# Shaping a minibinder against a DUF6883 protein

The starting design is a helical minibinder of 69 residues, set against a DUF6883 domain-containing protein from Actinoplanes. All structures and binding outcomes here come from a model, and none is measured.

Target sequence: MDAAHDRVDEKFRTARADPTAGAGEGGAPVAVPAPPDFRDAEIDSNKITAYAMNPDHPVGKNKYRVIHSATGLEPGDAALVEQQIRDGIAQGTPILAKPDEYGQRWGVNVPLTGPRGTIIVRTAWIVDVGSTTPRLVTISFPKE

Starting binder: DREELREILEDIAATARDGNIEEAALALADLAKYTGSLRRFFSYFLARFSSDEREKYREEVERYFEELA

Predicted starting complex, target first:
């Protein structure tokens, strides 16, 4: 059993255990929708090639700087980044997030690995109203 | 371009919801520099939240902007 997988599962379980802390002891339990099937999750490749892995994007460059500094992944590795996200969401545990009028939101922490090392990133997803397929919203860098 | 800007704002709002306020503010600053309209896009960012959440995020994010703070 891989100890790194156990640590990731522990963090997801800890985060999930927290949904009841904010709801109050006397409130009705929040219905927990079943996690969607991430195998067919939608990733717009432009969110990676043109944004998160693009050092010339006026906003996305900030995500690139963090990823590159931690992993050594370069803009030419955007397809590898996308593949690592797909592998990570297939292995990870979706964490329920607050829904809104646009849909149900989920987070999955995934590893990105390159020649310099590995960073755990949070991938944020939404299942739009009327859809069953999660689509990637953002990649962010969790704080403890 | 309009859809791209909406997607960037959605990304920034999600970043703030995750508690990454400094990261969200940095992204808004870069967006404002590029579009030339901090007030307009800060307003669009805040519109992603309810009134109670909007005031919280206004206060937390506003601190990172000299012309708003």
């Amino acid at each position: 059993m891989d100890a790194a997988h156990d640590r990731v599962d522990e963090k997801f379980r800890t985060a999930r255990a927290d949904p009841t802390a904010g709801a109050g002891e006397g409130g009705a339990p929040v219905a927990v929708p079943a996690p969607p099937d991430f195998r067919d999750a939608e990733i717009d490749s432009n969110k990676i090639t043109a944004y998160a892995m693009n050092p010339d994007h006026p906003v996305g460059k900030n995500k690139y700087r963090v990823i590159h500094s931690a992993t050594g992944l370069e803009p030419g590795d955007a397809a590898l980044v996308e593949q690592q996200i797909r592998d990570g969401i297939a292995q990870g545990t979706p964490i329920l997030a607050k829904p809104d009028e646009y849909g149900q939101r989920w987070g999955v922490n995934v590893p990105l690995t390159g020649p310099r090392g590995t960073i755990i990133v949070r991938t944020a997803w939404i299942v739009d109203v009327g859809s069953t397929t999660p689509r990637l919203v953002t990649i962010s860098f969790p704080k403890e | 371009d309009r859809e791209e800007l909406r997607e960037i704002l959605e990304d920034i709002a999600a970043t703030a919801r995750d508690g990454n306020i400094e990261e969200a503010a940095l992204a808004l600053a870069d967006l404002a520099k590029y579009t030339g309209s901090l007030r307009r896009f800060f307003s669009y960012f805040l519109a992603r939240f309810s009134s109670d959440e909007r005031e919280k995020y206004r206060e937390e994010v506003e601190r990172y902007f000299e012309e708003l703070a």

The binder's first helix runs from the target's His57 and Tyr51 across to the strands bearing Arg122, Arg135 and Thr138. Its second helix lies along the target's Pro58, Val59 and Asn62, and its fourth reaches the target's Lys98. Every swap is made in the binder, on the running best, which is initially this design.

## 1. Tyr34Leu

Tyr34, in the second helix, rests on the target's Pro58. Due to Tyr34Leu, the predicted interaction is undermined. Leucine still meets Pro58, but the binder moves and loses packing against the target's Val59, Asn62 and Phe141. Leucine may seat this helix less well.

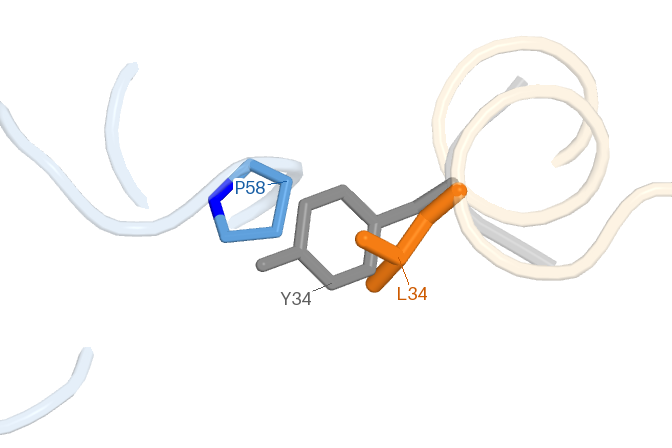
Tyr34Leu beside the target's Pro58, with the old side chain gray, the new one orange and target residues blue. Dashes in these pictures mark polar contacts in a single prediction; the text follows the consensus of the predictions, so the two can differ.

## 2. Glu3Ala

Glu3, early in the first helix, has no lasting contact with the target. Bottom line on Glu3Ala: predicted binding essentially unaffected. Alanine makes none either, and some second-helix contacts lapse without evident cost. The swap is not kept.

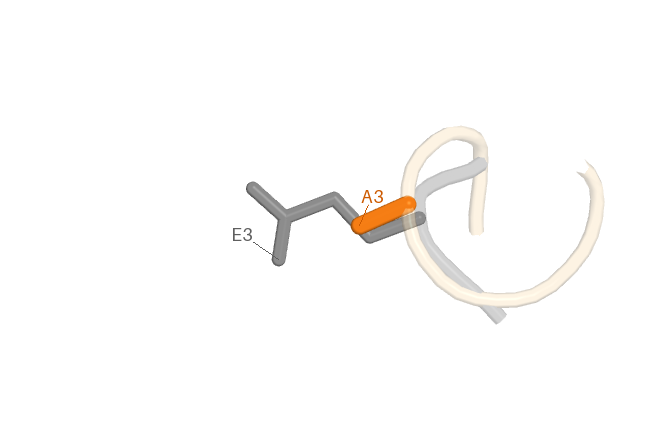
Glu3Ala, with no target residue near enough to draw.

## 3. Arg6Phe + Glu7Met

In the first helix, Arg6 holds nothing on the target, while Glu7 sits near the target's like-charged Asp44. If Arg6Phe + Glu7Met is introduced, the predicted verdict for binding is improvement. Phe6 stays unengaged, but Met7 nestles against the target's Lys47 and Tyr51, and the binder's Ile8 also reaches Tyr51. Trading repulsion for nonpolar contact is a plausible cause, though this trial cannot separate the swaps. Both enter the running best.

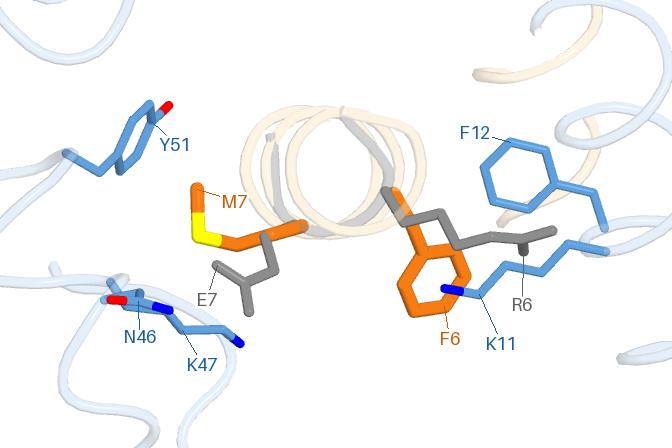
Arg6Phe + Glu7Met, with target residues including Asn46, Lys47 and Tyr51.

## 4. Phe49Met

Phe49, in a loop, brushes the target's Glu101 and Tyr102. What is modeled here is Phe49Met, and it appears to impair binding. Methionine loses those touches, and the salt bridge from the binder's Glu53 to the target's Lys98 disappears. The ring may help hold this region in position.

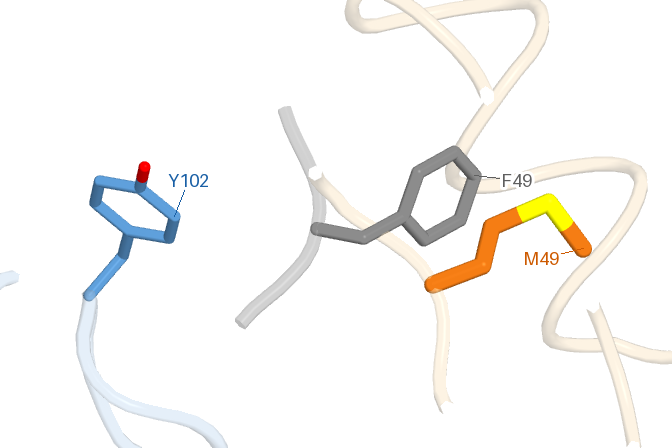
Phe49Met near the target's Tyr102.

## 5. Glu10Leu

Glu10, in the first helix, forms salt bridges with the target's Lys47 and Arg135 and leans on its Val137. Relative to the running best, Glu10Leu makes the predicted interaction far weaker. The model can no longer place the binder reliably. Leucine cannot pair with these positive groups, which suggests that the charge is crucial.

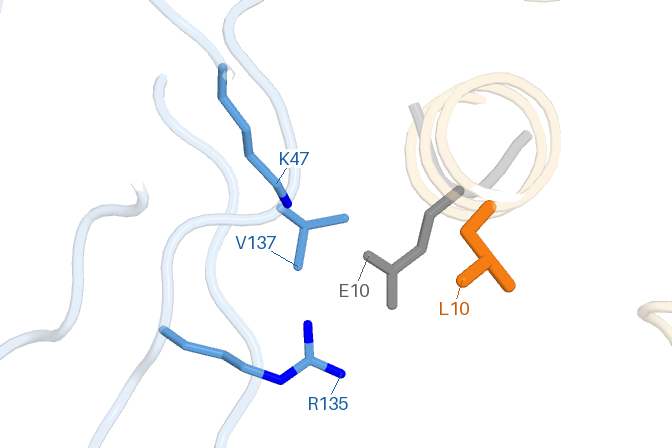
Glu10Leu among the target's Lys47, Arg135 and Val137.

## 6. Arg54Tyr

Arg54, in the fourth helix, hydrogen-bonds to the target's Tyr102. According to the prediction, Arg54Tyr makes the binder worse at holding the target. Tyrosine finds no partner, and the binder's Glu53 lets go of the target's Lys98. New polar contacts elsewhere apparently fail to compensate.

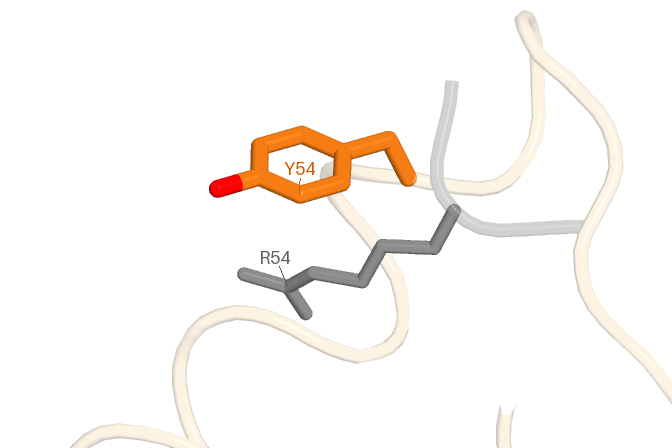
Arg54Tyr, with no target residue in drawing range.

## 7. Tyr34Ile

Tyr34 still lies against the target's Pro58. With Tyr34Ile, the computed interaction is largely undisturbed. Isoleucine keeps that contact, while others are gained and lost as the binder resettles. An aromatic ring thus seems dispensable, although the contacts do not clearly explain why isoleucine is tolerated and leucine is not. Tyr34 stays.

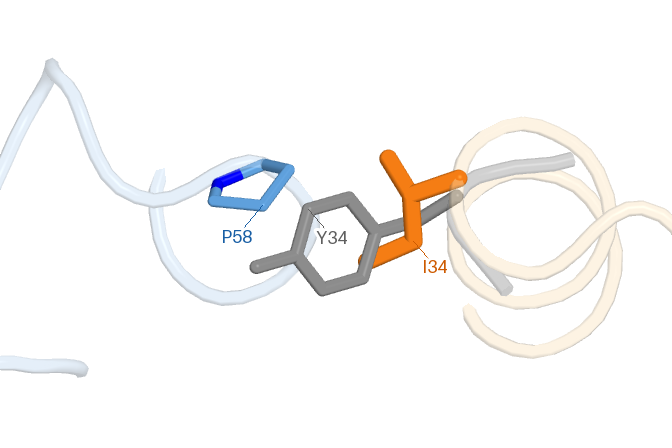
Tyr34Ile beside the target's Pro58.

## 8. Arg48Gly

Arg48, in the third helix, only grazes the target's Tyr102. Bottom line on Arg48Gly: poorer predicted binding. Glycine loses that touch, and nothing else changes at the interface. So small a contact explains little, but glycine's flexibility may loosen the helix.

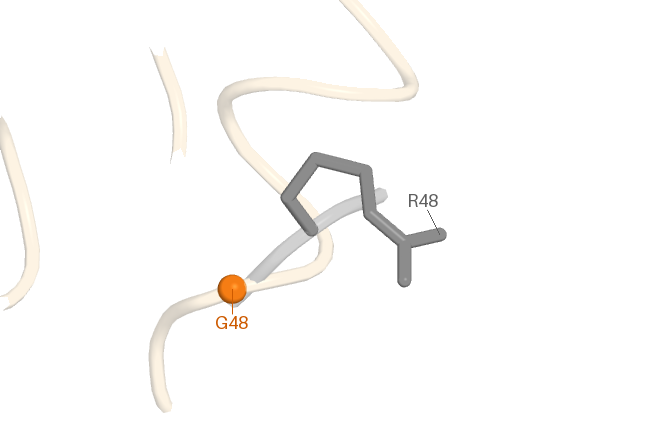
Arg48Gly, with no target residue close enough to show.

## 9. Phe49Glu

Phe49 sits at the fringe of the target's Glu101 and Tyr102. If Phe49Glu is introduced, the predicted verdict is severe impairment. Glutamate just reaches Glu101, and the binder's Glu53 again loses the target's Lys98. Both replacements remove a ring that may support the loop, and this one also brings like charges together.

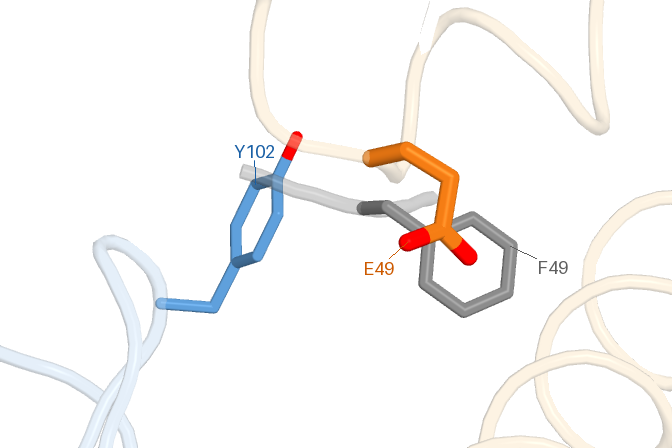
Phe49Glu near the target's Tyr102.

## 10. Arg17Asn

Arg17, in the first helix, forms a salt bridge with the target's Asp100 and lies against its Arg105 despite their shared charge. The swap modeled here, Arg17Asn, appears to impair binding. The shorter, neutral asparagine merely skims the target's Lys98 and Arg105. The lost bridge probably outweighs any relief from repulsion.

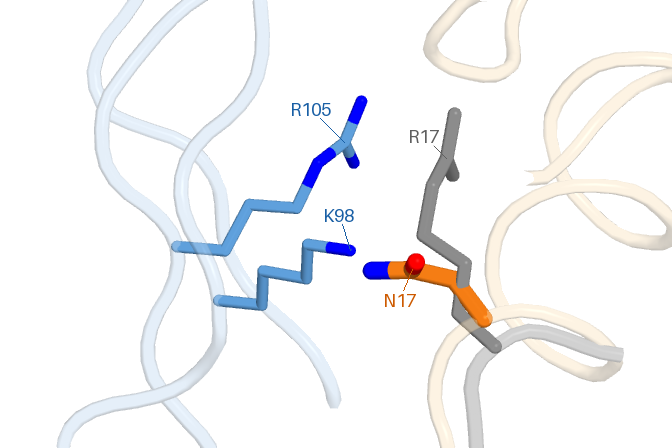
Arg17Asn with the target's Lys98 and Arg105.

## 11. Ser51Asn

Ser51, in the fourth helix, lightly touches the target's Glu101. Relative to the running best, Ser51Asn leaves the predicted interaction about as strong. Asparagine has no persistent partner, so that touch likely matters little. Serine stays.

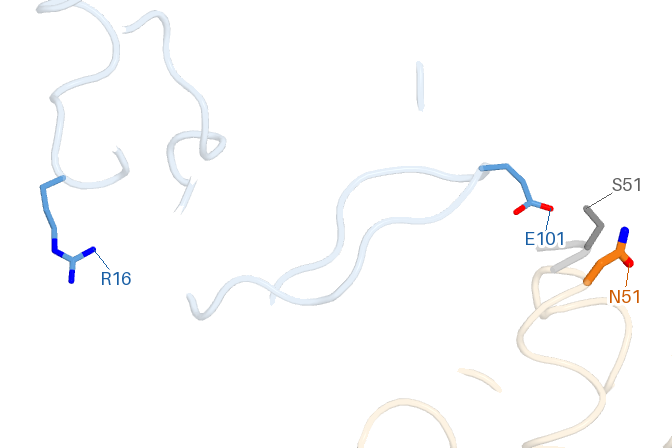
Ser51Asn with the target's Arg16 and Glu101.

## 12. Arg2Ile

Arg2, at the start of the first helix, makes no stable contact with the target. According to the prediction, Arg2Ile makes the binder no better or worse at holding on. Isoleucine is equally unengaged, which probably explains the tie, and it is not adopted.

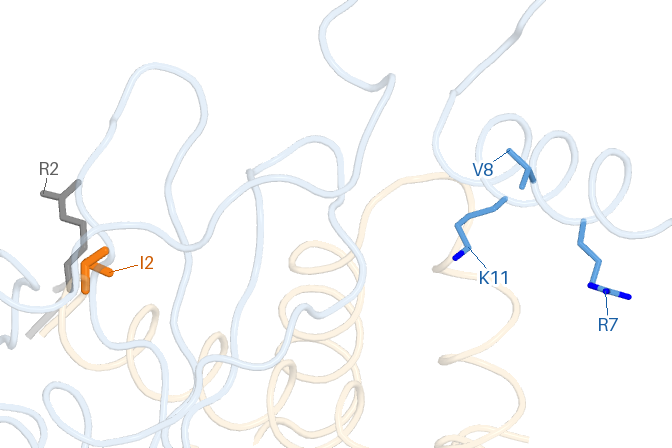
Arg2Ile with the target's Arg7, Val8 and Lys11.

## 13. Ile8Arg

Ile8, in the first helix, fits against the target's Tyr51, His57 and Val59. Due to Ile8Arg, the predicted interaction is badly undermined. No dependable bound arrangement emerges. A long, charged side chain presumably cannot be accommodated in this largely nonpolar patch.

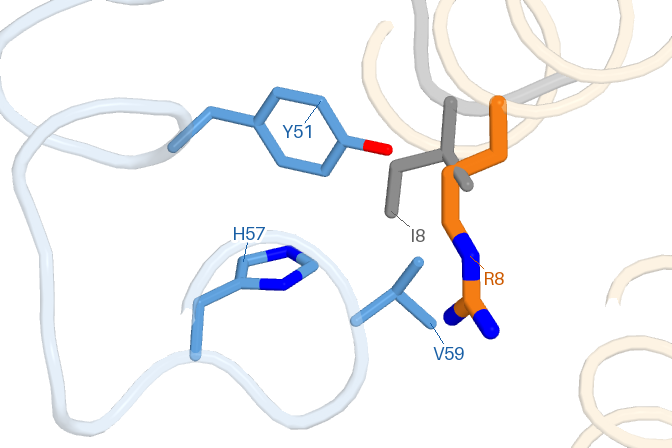
Ile8Arg among the target's Tyr51, His57 and Val59.

## 14. Arg17Trp

Arg17 pairs with the target's Asp100, alongside its Arg105. Bottom line on Arg17Trp: much poorer predicted binding. Tryptophan lies against both and against the target's Lys98, whose backbone it hydrogen-bonds. Yet the salt bridge is gone, as with asparagine, and the binder's Ile8 slips off the target's Tyr51. Added bulk seems a poor substitute for the charge pair.

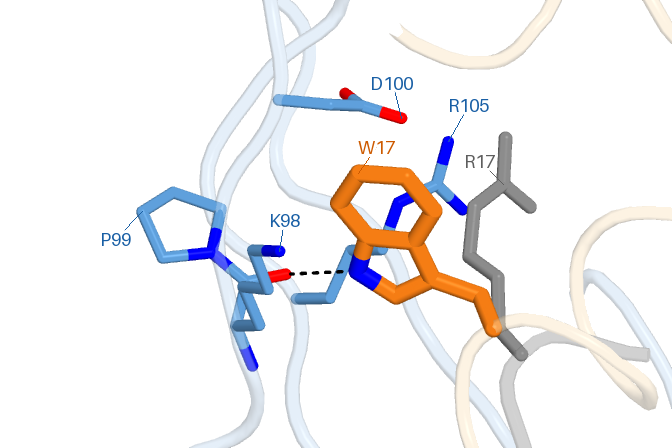
Arg17Trp with the target's Lys98, Pro99, Asp100 and Arg105.

## 15. Phe6Ala

Phe6, carried since trial 3, has no regular partner on the target. If Phe6Ala is introduced, the predicted verdict is no real change. Alanine has no partner either. The ring's dispensability points to Met7 as the likely source of the earlier gain. Phe6 remains.

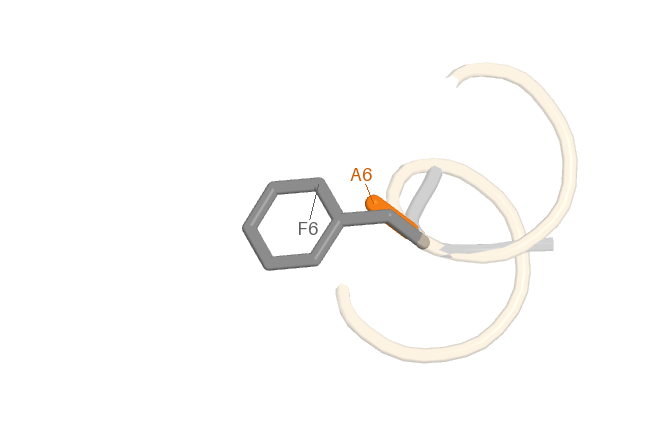
Phe6Ala, with no target residue near enough to draw.

## 16. Arg48Asp + Ser50Leu

Arg48 brushes the target's Tyr102, and Ser50, in the following loop, rests on the target's Glu101. Modeled together, Arg48Asp + Ser50Leu appears to impair binding. Neither new residue engages the target, and the binder's Glu53 parts from the target's Lys98. Either swap could be responsible, though both replacements of Arg48 now accompany a decline.

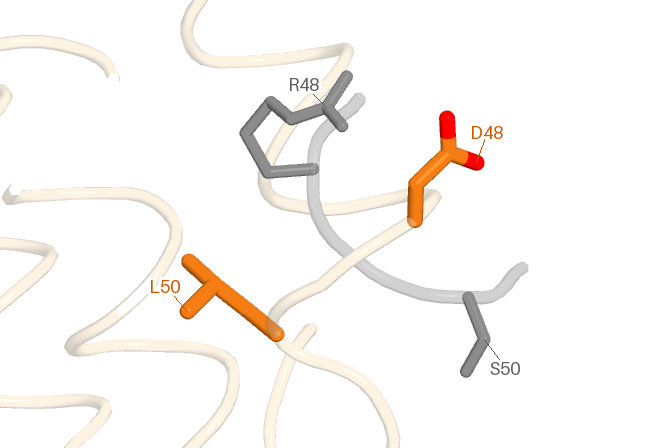
Arg48Asp + Ser50Leu, with no target residue in drawing range.

## 17. Ala27Leu

Ala27, in the second helix, scarcely reaches the target's Val59. Relative to the running best, Ala27Leu makes the predicted interaction stronger. Leucine presses against the target's Val59 and Asn62, and the binder's Asp30 regains contact with Val59. The larger nonpolar side chain probably fills space that alanine leaves empty. Leu27 is carried forward.

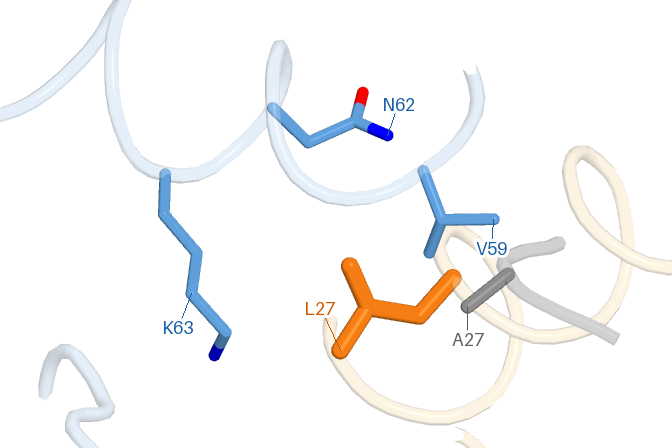
Ala27Leu with the target's Val59, Asn62 and Lys63.

## 18. Asp18Met

Asp18, late in the first helix, touches the target's Arg122 but no longer forms its original salt bridge with it. According to the prediction, Asp18Met makes the binder better at holding the target. Methionine spreads across the target's Arg122, Ala124 and Ser140, and the binder's Asp52 gains a salt bridge to the target's Lys98. A flexible nonpolar chain seems to suit this strand surface better than a short acid. Met18 joins the running best.

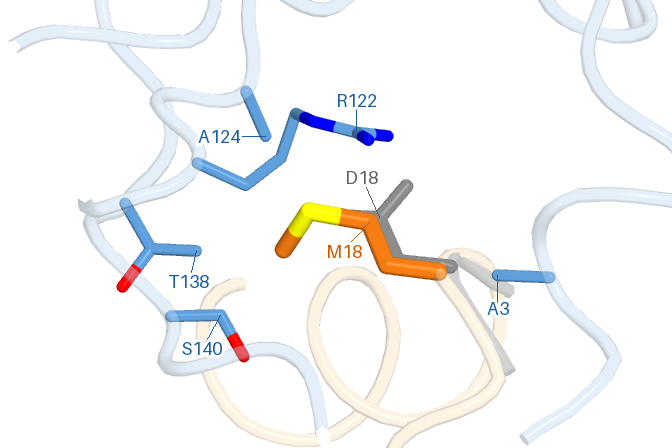
Asp18Met with target residues including Arg122, Ala124, Thr138 and Ser140.

## 19. Phe65Trp

Phe65, near the binder's C-terminus, makes no sustained contact with the target. Due to Phe65Trp, the predicted interaction is undermined. Tryptophan also stays clear, but the binder shifts, losing its Ile8 contact with the target's Tyr51 and its Asp52 salt bridge to the target's Lys98. The effect is presumably indirect, perhaps through the binder's own packing.

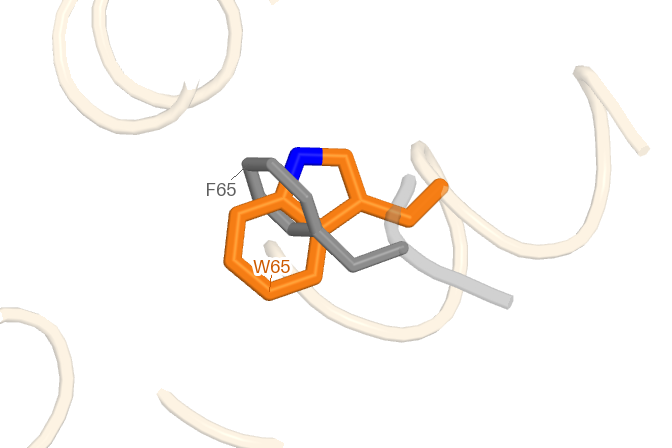
Phe65Trp, with no target residue close enough to show.

## The resulting design

The overall best carries Arg6Phe + Glu7Met + Asp18Met + Ala27Leu. It is predicted to bind far better than the start, with a confidently modeled interface.

Final binder: DREELFMILEDIAATARMGNIEEAALLLADLAKYTGSLRRFFSYFLARFSSDEREKYREEVERYFEELA

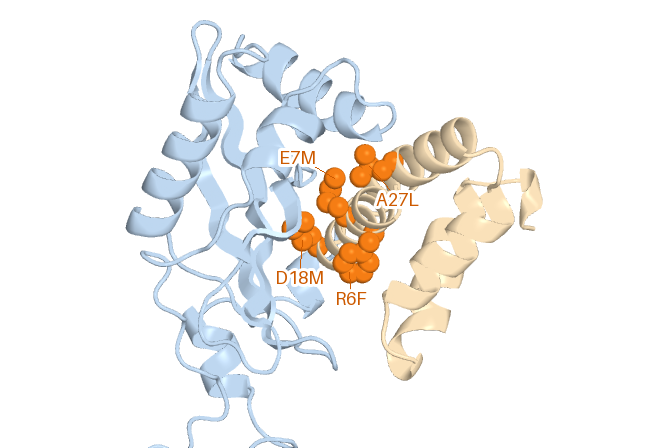
The final complex, with the target pale blue, the binder pale orange and the changed side chains as orange spheres.

## What this target wants

The predictions favor nonpolar side chains that fit the surface: binder Met7 against the target's Lys47 and Tyr51, Ile8 against its Tyr51, His57 and Val59, Leu27 against its Val59 and Asn62, and Met18 over its Arg122, Ala124 and Ser140. Binder position 34 accepts tyrosine or isoleucine beside the target's Pro58.

They also favor well-placed charges: an acid at binder position 10 for the target's Lys47 and Arg135, and arginine at 17 for its Asp100. The binder's Asp11 links to the target's Tyr51, Lys63 and Thr138 in both the starting and final models, though no swap tests it.

The predictions argue against arginine at binder position 8, removing the charges at 10 or 17, and casually replacing the binder's Arg48, Phe49, Arg54 or Phe65, even where direct contact is slight or absent. The single swaps at binder positions 2, 3, 6 and 51 make little difference. Finally, a new contact does not guarantee progress: the binder's Glu23 regains its salt bridge to the target's Lys63 in several designs predicted to bind worse.